Edits to an antibody Fv against a gammaproteobacterial tetratricopeptide repeat protein

Target (possibly a single domain of the protein): ATAQTPGLLARALDPQAQPLNEEEMARLALGLRTRLQNDAGNVEGWLMLGRTRMVLGNAGTATGAYANAYRLDPKNRDAALGYA

Starting Fv: VH: QVQLVQSGAEVKKPGASVKVSCKASGYNFARSTIHWVRQAPGQGLEWMGTIDLFFLTTNYAQKFQGRVSMTRDTSTSTVYMELSSLRYEDTAVYYCARQTPSKISLYQKEVYFYLEYWGQGTLVTVSS VL: QSVLTQPASVSGSPGQSITISCTGTSSNLGDKSLVSWYQQHPGKAPKLMIYENSKRPSGVSSRFSGSKSGNTASLTISGLQAEDEADYYCFSGAIFKPPVFGGGTKLTVL

Folding the sequences together gives this model.
């Protein structure tokens, strides 16, 4: 399920590449969550997951990802704004 | 054609703050990541941090944690880097650069990138 | 702080070839890492010369080539010209890791 995550992430970060559609965003979210199971201290990863879930319209689960980022780095403005 | 145009040179006193702008054109600003890199006179390139506009994240080098803030203004396609509590050693040219992700993906590994487009640089001089 | 090691300077005569090395660790410049190289003339912004270890952007002379083996990347400039006199930096960056520059190499054309 996570084998395509680097490719999807690279596309999401490339302003000249085709944007991810809803299904691809959902696969990215799953891949990020799976990666974070083995890298739970990665603040940037939790922030990316939170944003991805917000774009999918999953505000409840997005809040959970932002809360993890905030707990790891309470002075991170992106985490604080996302959690709020 | 991708272009990054930075604000003009600044002279600041120790303890002050400086805010350098980087205006982007020629690409989809809202889906980009901008890096800030500085270079003290006669010295090498030093990475300061990133601001990503798709995921709405920032990531700062540990050396600058607490003194650097990167922000954006989507309406003007501009990113800003603000450095506070300036010291003499902060005298440097400050560059913005746009990240380009590598298309060579290592499955189960990292997404690599390079810095393809650079602003012209902004000289910040910290002097009493 | 730089963690990639480059020689401080190299020199060569017009027409010769030179190689600039860039050495890291298995964690920041391992077998799967991708390196890019930047040329910087005095007073100018850095310019991308090589990406993905060995690829050249459009408009960069084929005299510039790159390679990587183990924890060491190399930039080779053949047919050395006066205009090649500049500082050269290697760089490795990946999402979720701090990116890193080399310390820089001043190339002098004698």
């Amino acid at each position: 399920a996570t084998a395509q995550t680097p490719g999807l992430l690279a596309r999401a970060l490339d302003p000249q590449a085709q944007p991810l559609n809803e299904e691809e965003m959902a696969r990215l979210a799953l891949g990020l969550r799976t990666r974070l199971q083995n890298d739970a201290g990665n603040v940037e990863g939790w922030l990316m997951l939170g944003r991805t879930r917000m774009v999918l319209g999953n505000a409840g689960t997005a809040t959970g990802a932002y809360a993890n980022a905030y707990r790891l780095d309470p002075k991170n403005r992106d985490a604080a704004l996302g959690y709020a | 054609q991708v272009q990054l145009v930075q604000s003009g040179a600044e002279v600041k006193k120790p303890g002050a703050s400086v805010k350098v702008s980087c205006k982007a054109s020629g690409y989809n600003f809202a889906r980009s990541t901008i890096h800030w890199v500085r270079q003290a006179p006669g010295q090498g390139l030093e990475w300061m941090g990133t601001i990503d506009l798709f995921f709405l994240t920032t990531n700062y080098a540990q050396k600058f944690q607490g003194r650097v803030s990167m922000t954006r203004d989507t309406s003007t396609s501009t990113v800003y880097m603000e450095l506070s509590s300036l010291r003499y050693e902060d005298t440097a040219v400050y560059y913005c650069a746009r990240q380009t992700p590598s298309k060579i993906s290592l499955y189960q590994k990292e997404v690599y990138f390079y810095l393809e487009y650079w602003g012209q640089g902004t000289l910040v001089t910290v002097s009493s | 702080q730089s963690v990639l090691t480059q020689p401080a300077s190299v020199s060569g005569s017009p027409g010769q070839s030179i190689t600039i090395s860039c050495t890291g660790t298995s964690s920041n410049l391992g077998d799967k890492s991708l390196v890019s190289w930047y040329q910087q003339h005095p007073g100018k912004a850095p310019k991308l010369m090589i990406y993905e270890n060995s690829k050249r952007p459009s408009g960069v002379s084929s005299r510039f080539s790159g390679s990587k083996s183990g924890n060491t990347a190399s930039l080779t400039i053949s047919g050395l010209q006066a205009e090649d006199e500049a500082d050269y930096y290697c760089f490795s960056g990946a999402i979720f890791k701090p990116p890193v520059f080399g310390g820089g190499t001043k190339l002098t054309v004698l």

The site is largely helical. On the target, Leu9, Ala12, Leu13 and Met48 offer nonpolar surface, Arg35, Glu44, Arg51 and Asp78 supply charges, and Asp14 to Pro19 form a loop. All structures here are computed, and every statement about binding rests on a prediction rather than a measurement. Residues are numbered sequentially along each chain, not by an antibody scheme.

Mutant 1. Heavy-chain p.Ser32Ala + p.Phe55Asp is combined with light-chain p.Phe96Val. Heavy-chain Ser32 grazes target Pro15, and Phe55 lies against target Leu9, Ala12, Leu13, Leu28, Met48 and Arg51. Light-chain Phe96 covers target Leu9, Arg35, Asn42, Glu44, Gly45 and Met48. The combination greatly weakens predicted binding, and the starting design remains the current lead. No reliable complex emerges. Losing both rings and placing a charge among leucines is plausibly costly, although the edits cannot be separated.

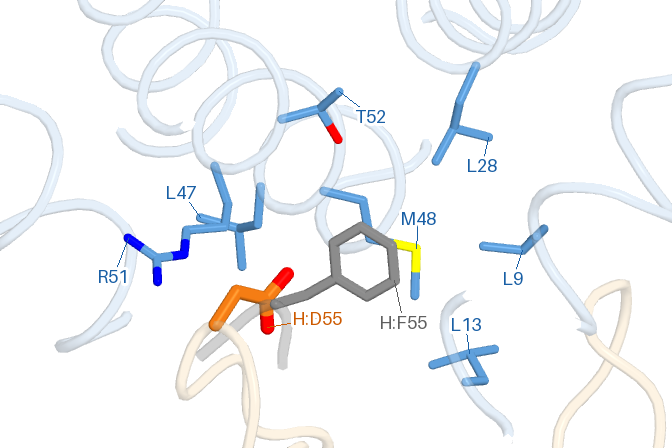
Heavy-chain p.Phe55Asp, overlaid on the starting pose near target Leu9, Leu13, Met48 and Arg51, with the old side chain gray, the new one orange and target residues blue. Only one of the repeated predictions is pictured each time, with dashes for its possible hydrogen bonds; a bond that most other predictions lack is treated as absent in the text.

Mutant 2. Light-chain p.Phe96Leu alone replaces the CDR-L3 ring spanning target Leu9, Arg35 and Met48. With this edit, predicted affinity falls sharply, and phenylalanine stays. The model cannot place the binder with confidence. Hydrophobicity alone seems insufficient in this background, perhaps because branched leucine fits the surface poorly.

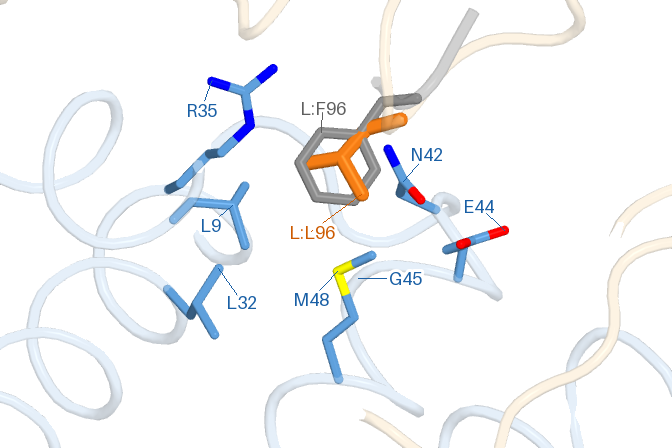
Light-chain p.Phe96Leu beside target Leu9, Arg35, Asn42 and Met48.

Mutant 3. Heavy-chain p.Asp52Tyr changes a CDR-H2 residue that only brushes target Leu13. In this variant the modelled hold on the target is stronger, and it becomes the current lead. Tyr52 packs against target Leu13, Glu44 and Met48 and hydrogen-bonds to Glu44. Light-chain Phe96 also reaches target Leu32, while heavy-chain Phe55 loses target Ala12. Tyrosine probably suits this mixed surface by covering its nonpolar part and offering a hydroxyl to a carboxylate that aspartate would repel.

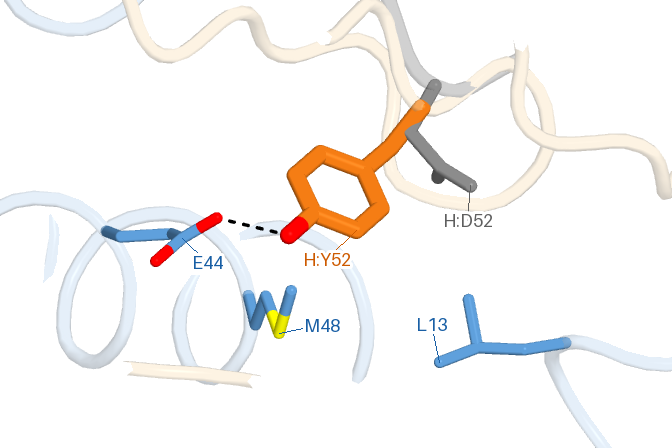
Heavy-chain p.Asp52Tyr with target Leu13, Glu44 and Met48.

Mutant 4. Heavy-chain p.Gln99Leu + p.Lys109Pro + p.Glu110Asp alters CDR-H3. Gln99 skims target Leu13, while target Arg35 forms a hydrogen bond with the Lys109 backbone and a salt bridge with Glu110. With these edits in place, computed binding rises, and all three enter the current lead. Leu99 remains marginal, Pro109 gives up the hydrogen bond and grazes target Pro6, and Asp110 keeps the salt bridge. Elsewhere on the heavy chain, Ile104 gains target Pro6, Phe55 regains target Ala12, and Asn59 hydrogen-bonds to target Glu44. The loop may be better seated, but no single edit can be credited.

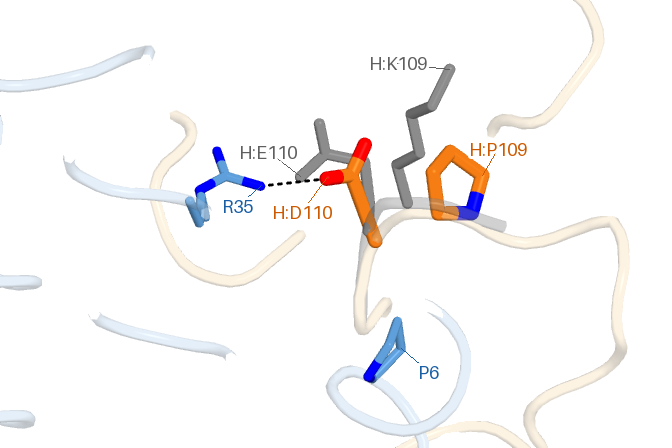
Heavy-chain p.Lys109Pro + p.Glu110Asp with target Pro6 and Arg35.

Mutant 5. Heavy-chain p.Phe55His replaces the ring resting on target Leu9, Ala12, Leu13, Met48 and Arg51. The prediction is a much worse binder, and the edit is dropped. His55 retains target Met48 and Arg51 and hydrogen-bonds to Glu44, but leaves the leucines and alanine. Heavy-chain Tyr52 also loses its packing on target Leu13 and Met48 and its bond to Glu44. A polar ring apparently cannot sustain this nonpolar cluster.

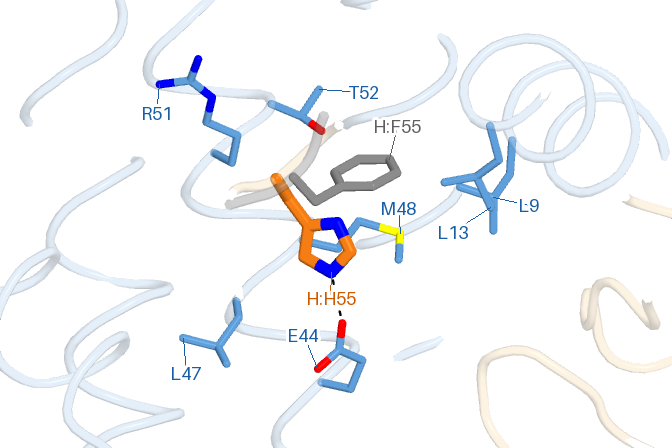
Heavy-chain p.Phe55His among target Leu9, Leu13, Glu44, Met48 and Arg51.

Mutant 6. Heavy-chain p.Ser102Asn affects a CDR-H3 residue with no consistent target contact. The edit leaves predicted binding essentially unchanged and is not retained. Asn102 just reaches target Ala10, probably too lightly to matter.

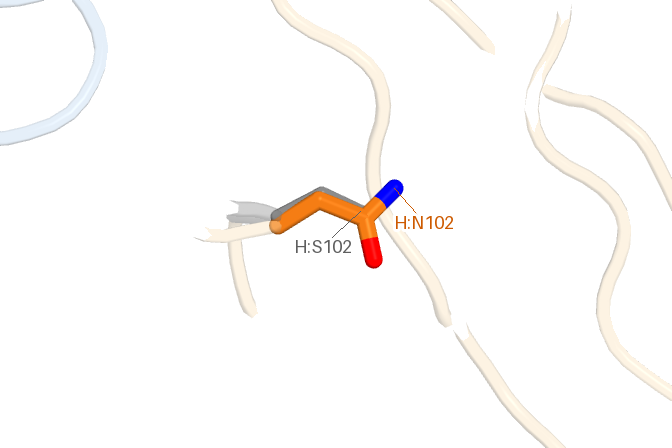
Heavy-chain p.Ser102Asn, with no target residue near enough to be drawn.

Mutant 7. In heavy-chain p.Asn28Thr + p.Arg31Lys + p.Gln108Asn, Asn28 and Gln108 only graze target Pro15 and Pro6, respectively. Arg31, in CDR-H1, hydrogen-bonds to the target backbone at Arg11, Asp14, Pro15 and Ala17 and packs against Pro15 and Pro19. With these edits, expected affinity falls, and the current lead stands. Thr28 and Asn108 stay peripheral, while Lys31 loses the bonds to target Arg11 and Pro15 and the packing on Pro19. Though not isolated, this is the likeliest cause, since lysine cannot spread hydrogen bonds as widely as a guanidinium group.

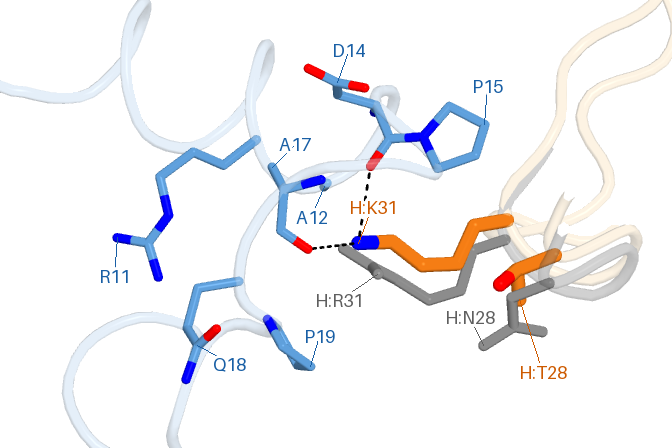
Heavy-chain p.Arg31Lys + p.Asn28Thr beside target Arg11, Asp14, Pro15, Ala17 and Pro19.

Mutant 8. Heavy-chain p.Lys103Ser + p.Gln108Ser is combined with light-chain p.Asp31Gly. Of the old residues, only heavy-chain Gln108 meets the target, lightly, at Pro6. In this variant the predicted hold is about the same, and nothing is carried forward. The edited positions remain at or beyond the rim, which probably explains the tolerance.

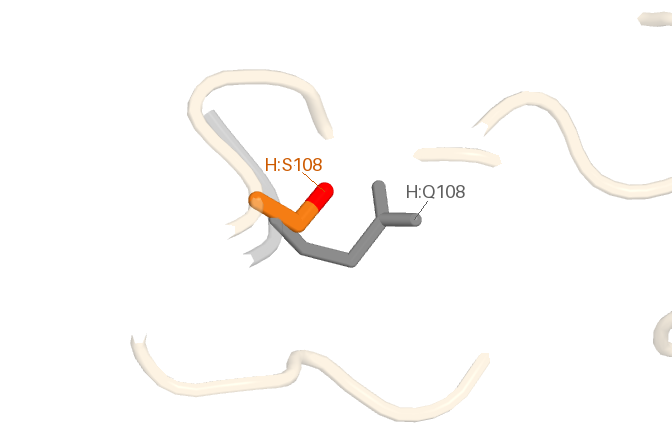
Heavy-chain p.Gln108Ser, with no target residue within drawing range.

Mutant 9. Heavy-chain p.Tyr27Ser removes a CDR-H1 ring that leans on target Pro15. With serine in place, modelled binding stays level, and the current lead keeps tyrosine. Ser27 makes no lasting contact, suggesting that this packing contributes little.

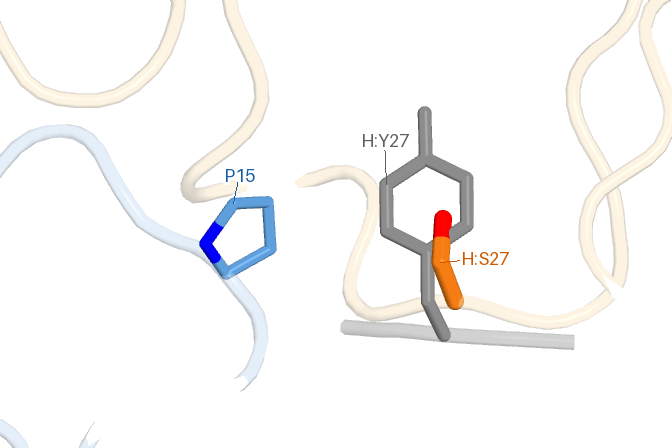
Heavy-chain p.Tyr27Ser next to target Pro15.

Mutant 10. Light-chain p.Phe96Met replaces the ring now touching target Leu9, Leu32, Arg35, Asn42, Glu44, Gly45 and Met48. By prediction this is probably a neutral change, and it is not adopted. Met96 packs against target Asn42, Gly45 and Met48 and makes backbone hydrogen bonds with Asn42 and Glu44, which may offset the lost packing. Flexible methionine may adapt where leucine cannot, but mutant 2 has a different background, so the comparison is imperfect.

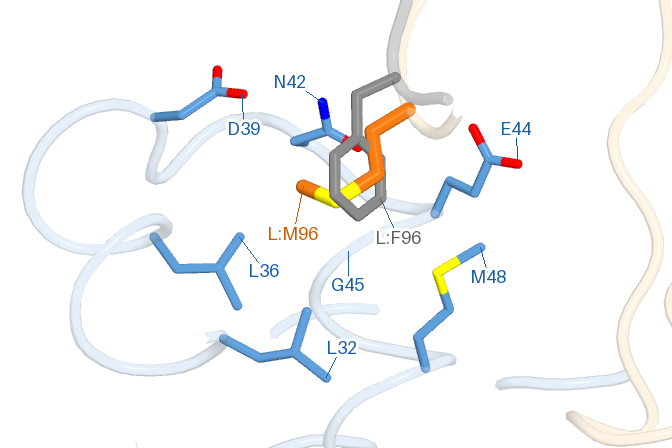
Light-chain p.Phe96Met near target Leu32, Asn42, Glu44, Gly45 and Met48.

Mutant 11. Heavy-chain p.Arg31Ile + p.Thr57Ile + p.Gln108Asp changes the arginine bonded to the target loop, a threonine that contacts target Leu47 and hydrogen-bonds to Asp78, and the glutamine grazing target Pro6. The combination weakens predicted binding and is discarded. Ile31 keeps only packing on target Pro15, Ile57 adds target Met48 but loses the bond to Asp78, and Asp108 makes no steady contact. Lost hydrogen bonds probably outweigh the added packing, consistent with mutant 7.

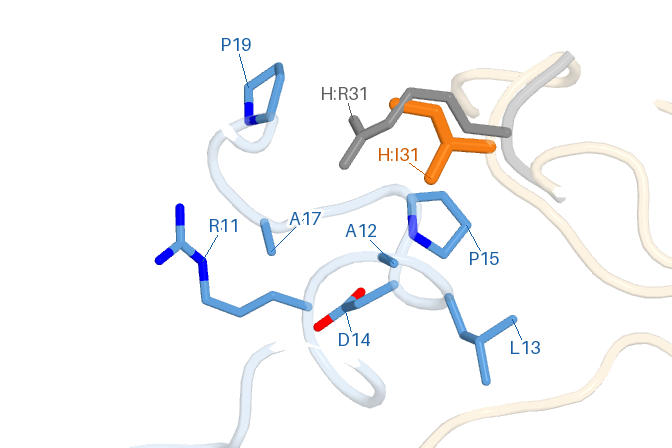
Heavy-chain p.Arg31Ile beside target Arg11, Asp14, Pro15, Ala17 and Pro19.

Mutant 12. Heavy-chain p.Leu56Glu + p.Ile104Val is combined with light-chain p.Ile95Leu. Leu56 rests on target Arg51, Ile104 on target Pro6, Gly7 and Ala10, and Ile95 on target Leu9, Leu13 and Met48. With these edits, computed affinity stays about where it was, as does the current lead. Heavy-chain Glu56 adds a salt bridge to target Arg51, and light-chain Leu95 keeps the same partners. Heavy-chain Val104 loses target Ala10, and light-chain Phe96 loses target Leu9 and Leu32. Gains and losses may cancel.

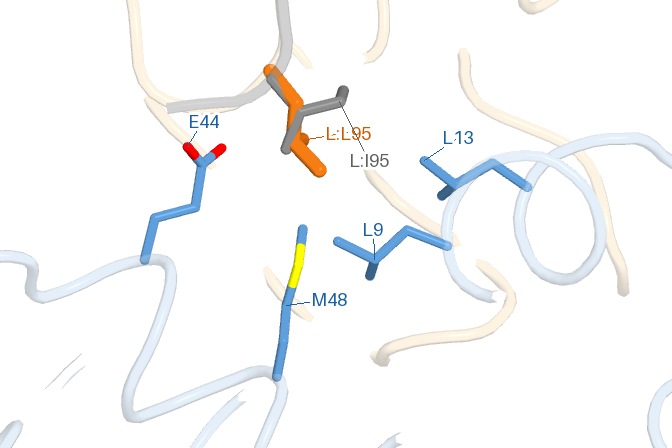
Light-chain p.Ile95Leu with target Leu9, Leu13, Glu44 and Met48.

Mutant 13. Heavy-chain p.Tyr52Gln + p.Asn59His is combined with light-chain p.Phe96Thr. Tyr52 and Asn59 both hydrogen-bond to target Glu44, and the two rings share target Met48. In this variant the predicted hold is weaker, so the edits are set aside. Heavy-chain Gln52 only brushes target Leu13, heavy-chain His59 touches target Glu44 without bonding, and light-chain Thr96 loses steady contact. Thinner coverage around target Glu44 and Met48 is the likely collective cause.

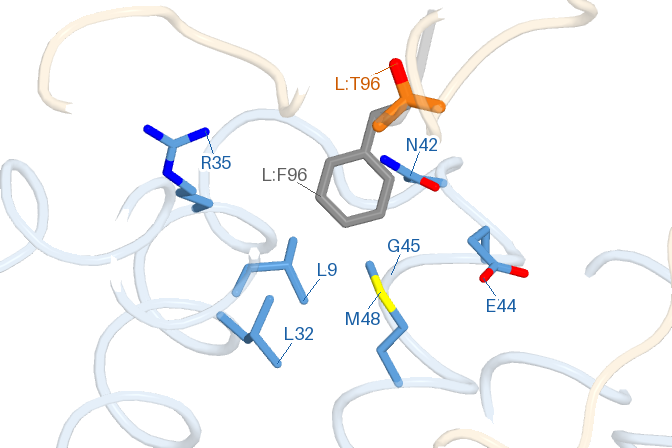
Light-chain p.Phe96Thr near target Leu9, Arg35, Glu44 and Met48.

Mutant 14. Heavy-chain p.Thr58Asn changes a CDR-H2 residue bonded to target Asp78 through both backbone and side chain. With asparagine in place, expected binding stays level, and threonine is kept. Only the backbone bond persists, so the side-chain bond appears dispensable.

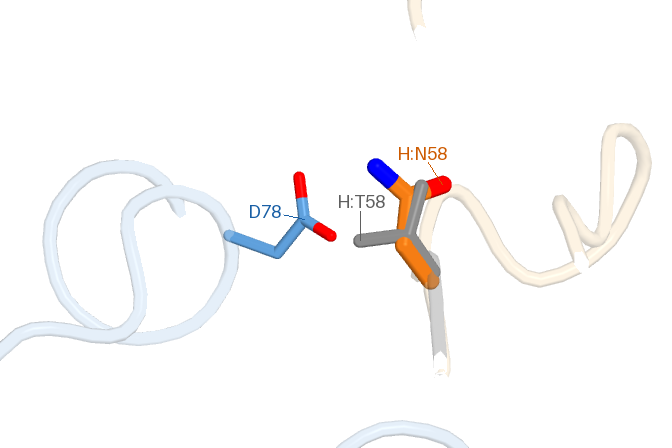
Heavy-chain p.Thr58Asn with target Asp78.

Mutant 15. Heavy-chain p.Tyr52Lys + p.Ser102Ala is combined with light-chain p.Ile95Val. Tyr52 and Ile95 both cover target Leu13 and Met48, whereas Ser102 has no stable partner. The prediction is a far worse binder, and none of the edits is kept. No dependable binding geometry is found. A charged lysine and a shorter valine may leave the nonpolar patch poorly covered, but their shares are unknown.

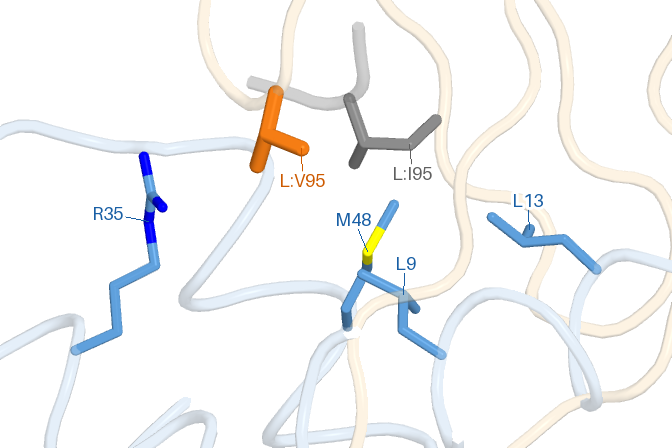
Light-chain p.Ile95Val, overlaid on the current lead's pose near target Leu9, Leu13, Arg35 and Met48.

Mutant 16. In heavy-chain p.Thr33Lys + p.Phe54Trp + p.Asp110Phe, Thr33 skims target Leu13, Phe54 lies on target Ala12 and Met25 with a backbone bond to Arg51, and Asp110 pairs with target Arg35. The combination greatly weakens predicted binding and is not adopted. Lys33 packs against target Leu13 and bonds to its backbone, Trp54 loses target Ala12, and Phe110 makes no steady contact. Light-chain Phe96 also leaves target Arg35. The missing salt bridge and extra bulk may both contribute.

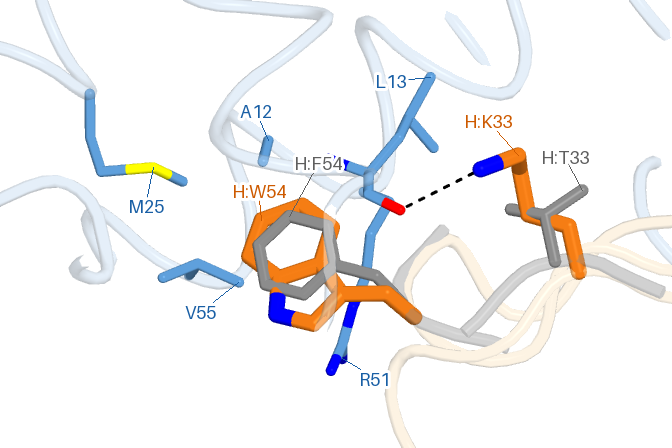
Heavy-chain p.Phe54Trp + p.Thr33Lys with target Ala12, Leu13, Met25 and Arg51.

The best design overall is mutant 4, carrying heavy-chain p.Asp52Tyr + p.Gln99Leu + p.Lys109Pro + p.Glu110Asp. It has a confidently modelled interface and is predicted to bind far better than the starting Fv.

Final Fv: VH: QVQLVQSGAEVKKPGASVKVSCKASGYNFARSTIHWVRQAPGQGLEWMGTIYLFFLTTNYAQKFQGRVSMTRDTSTSTVYMELSSLRYEDTAVYYCARLTPSKISLYQPDVYFYLEYWGQGTLVTVSS VL: QSVLTQPASVSGSPGQSITISCTGTSSNLGDKSLVSWYQQHPGKAPKLMIYENSKRPSGVSSRFSGSKSGNTASLTISGLQAEDEADYYCFSGAIFKPPVFGGGTKLTVL

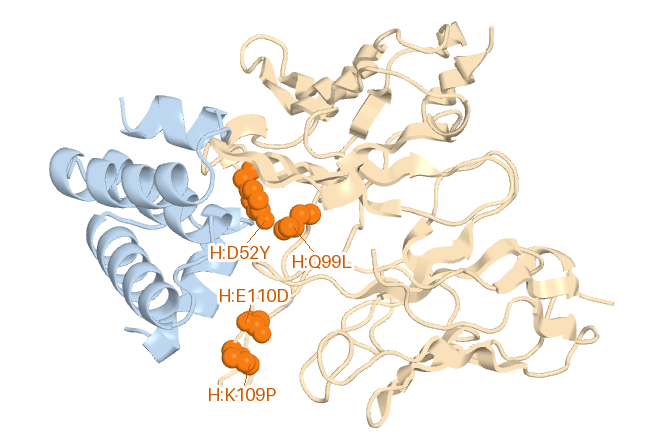
The final complex, with the target pale blue, the binder pale orange and side chains that differ from the start as orange spheres.

The predictions favor broad nonpolar coverage of target Leu9, Leu13 and Met48, supplied by heavy-chain Phe55 and Tyr52 and light-chain Ile95 and Phe96. Heavy-chain Tyr52 also provides a hydrogen bond to target Glu44, and methionine can stand in at light-chain 96 in the improved background. Combined edits suggest, less directly, keeping arginine at heavy-chain 31 for the target loop's backbone and an acidic residue at heavy-chain 110 for target Arg35. Heavy-chain 27, 58 and 102 tolerate the substitutions tried. The predictions disfavor a polar or charged residue at heavy-chain 55, short or branched replacements at light-chain 96, and trading nonpolar packing at the centre of the site for a new hydrogen bond.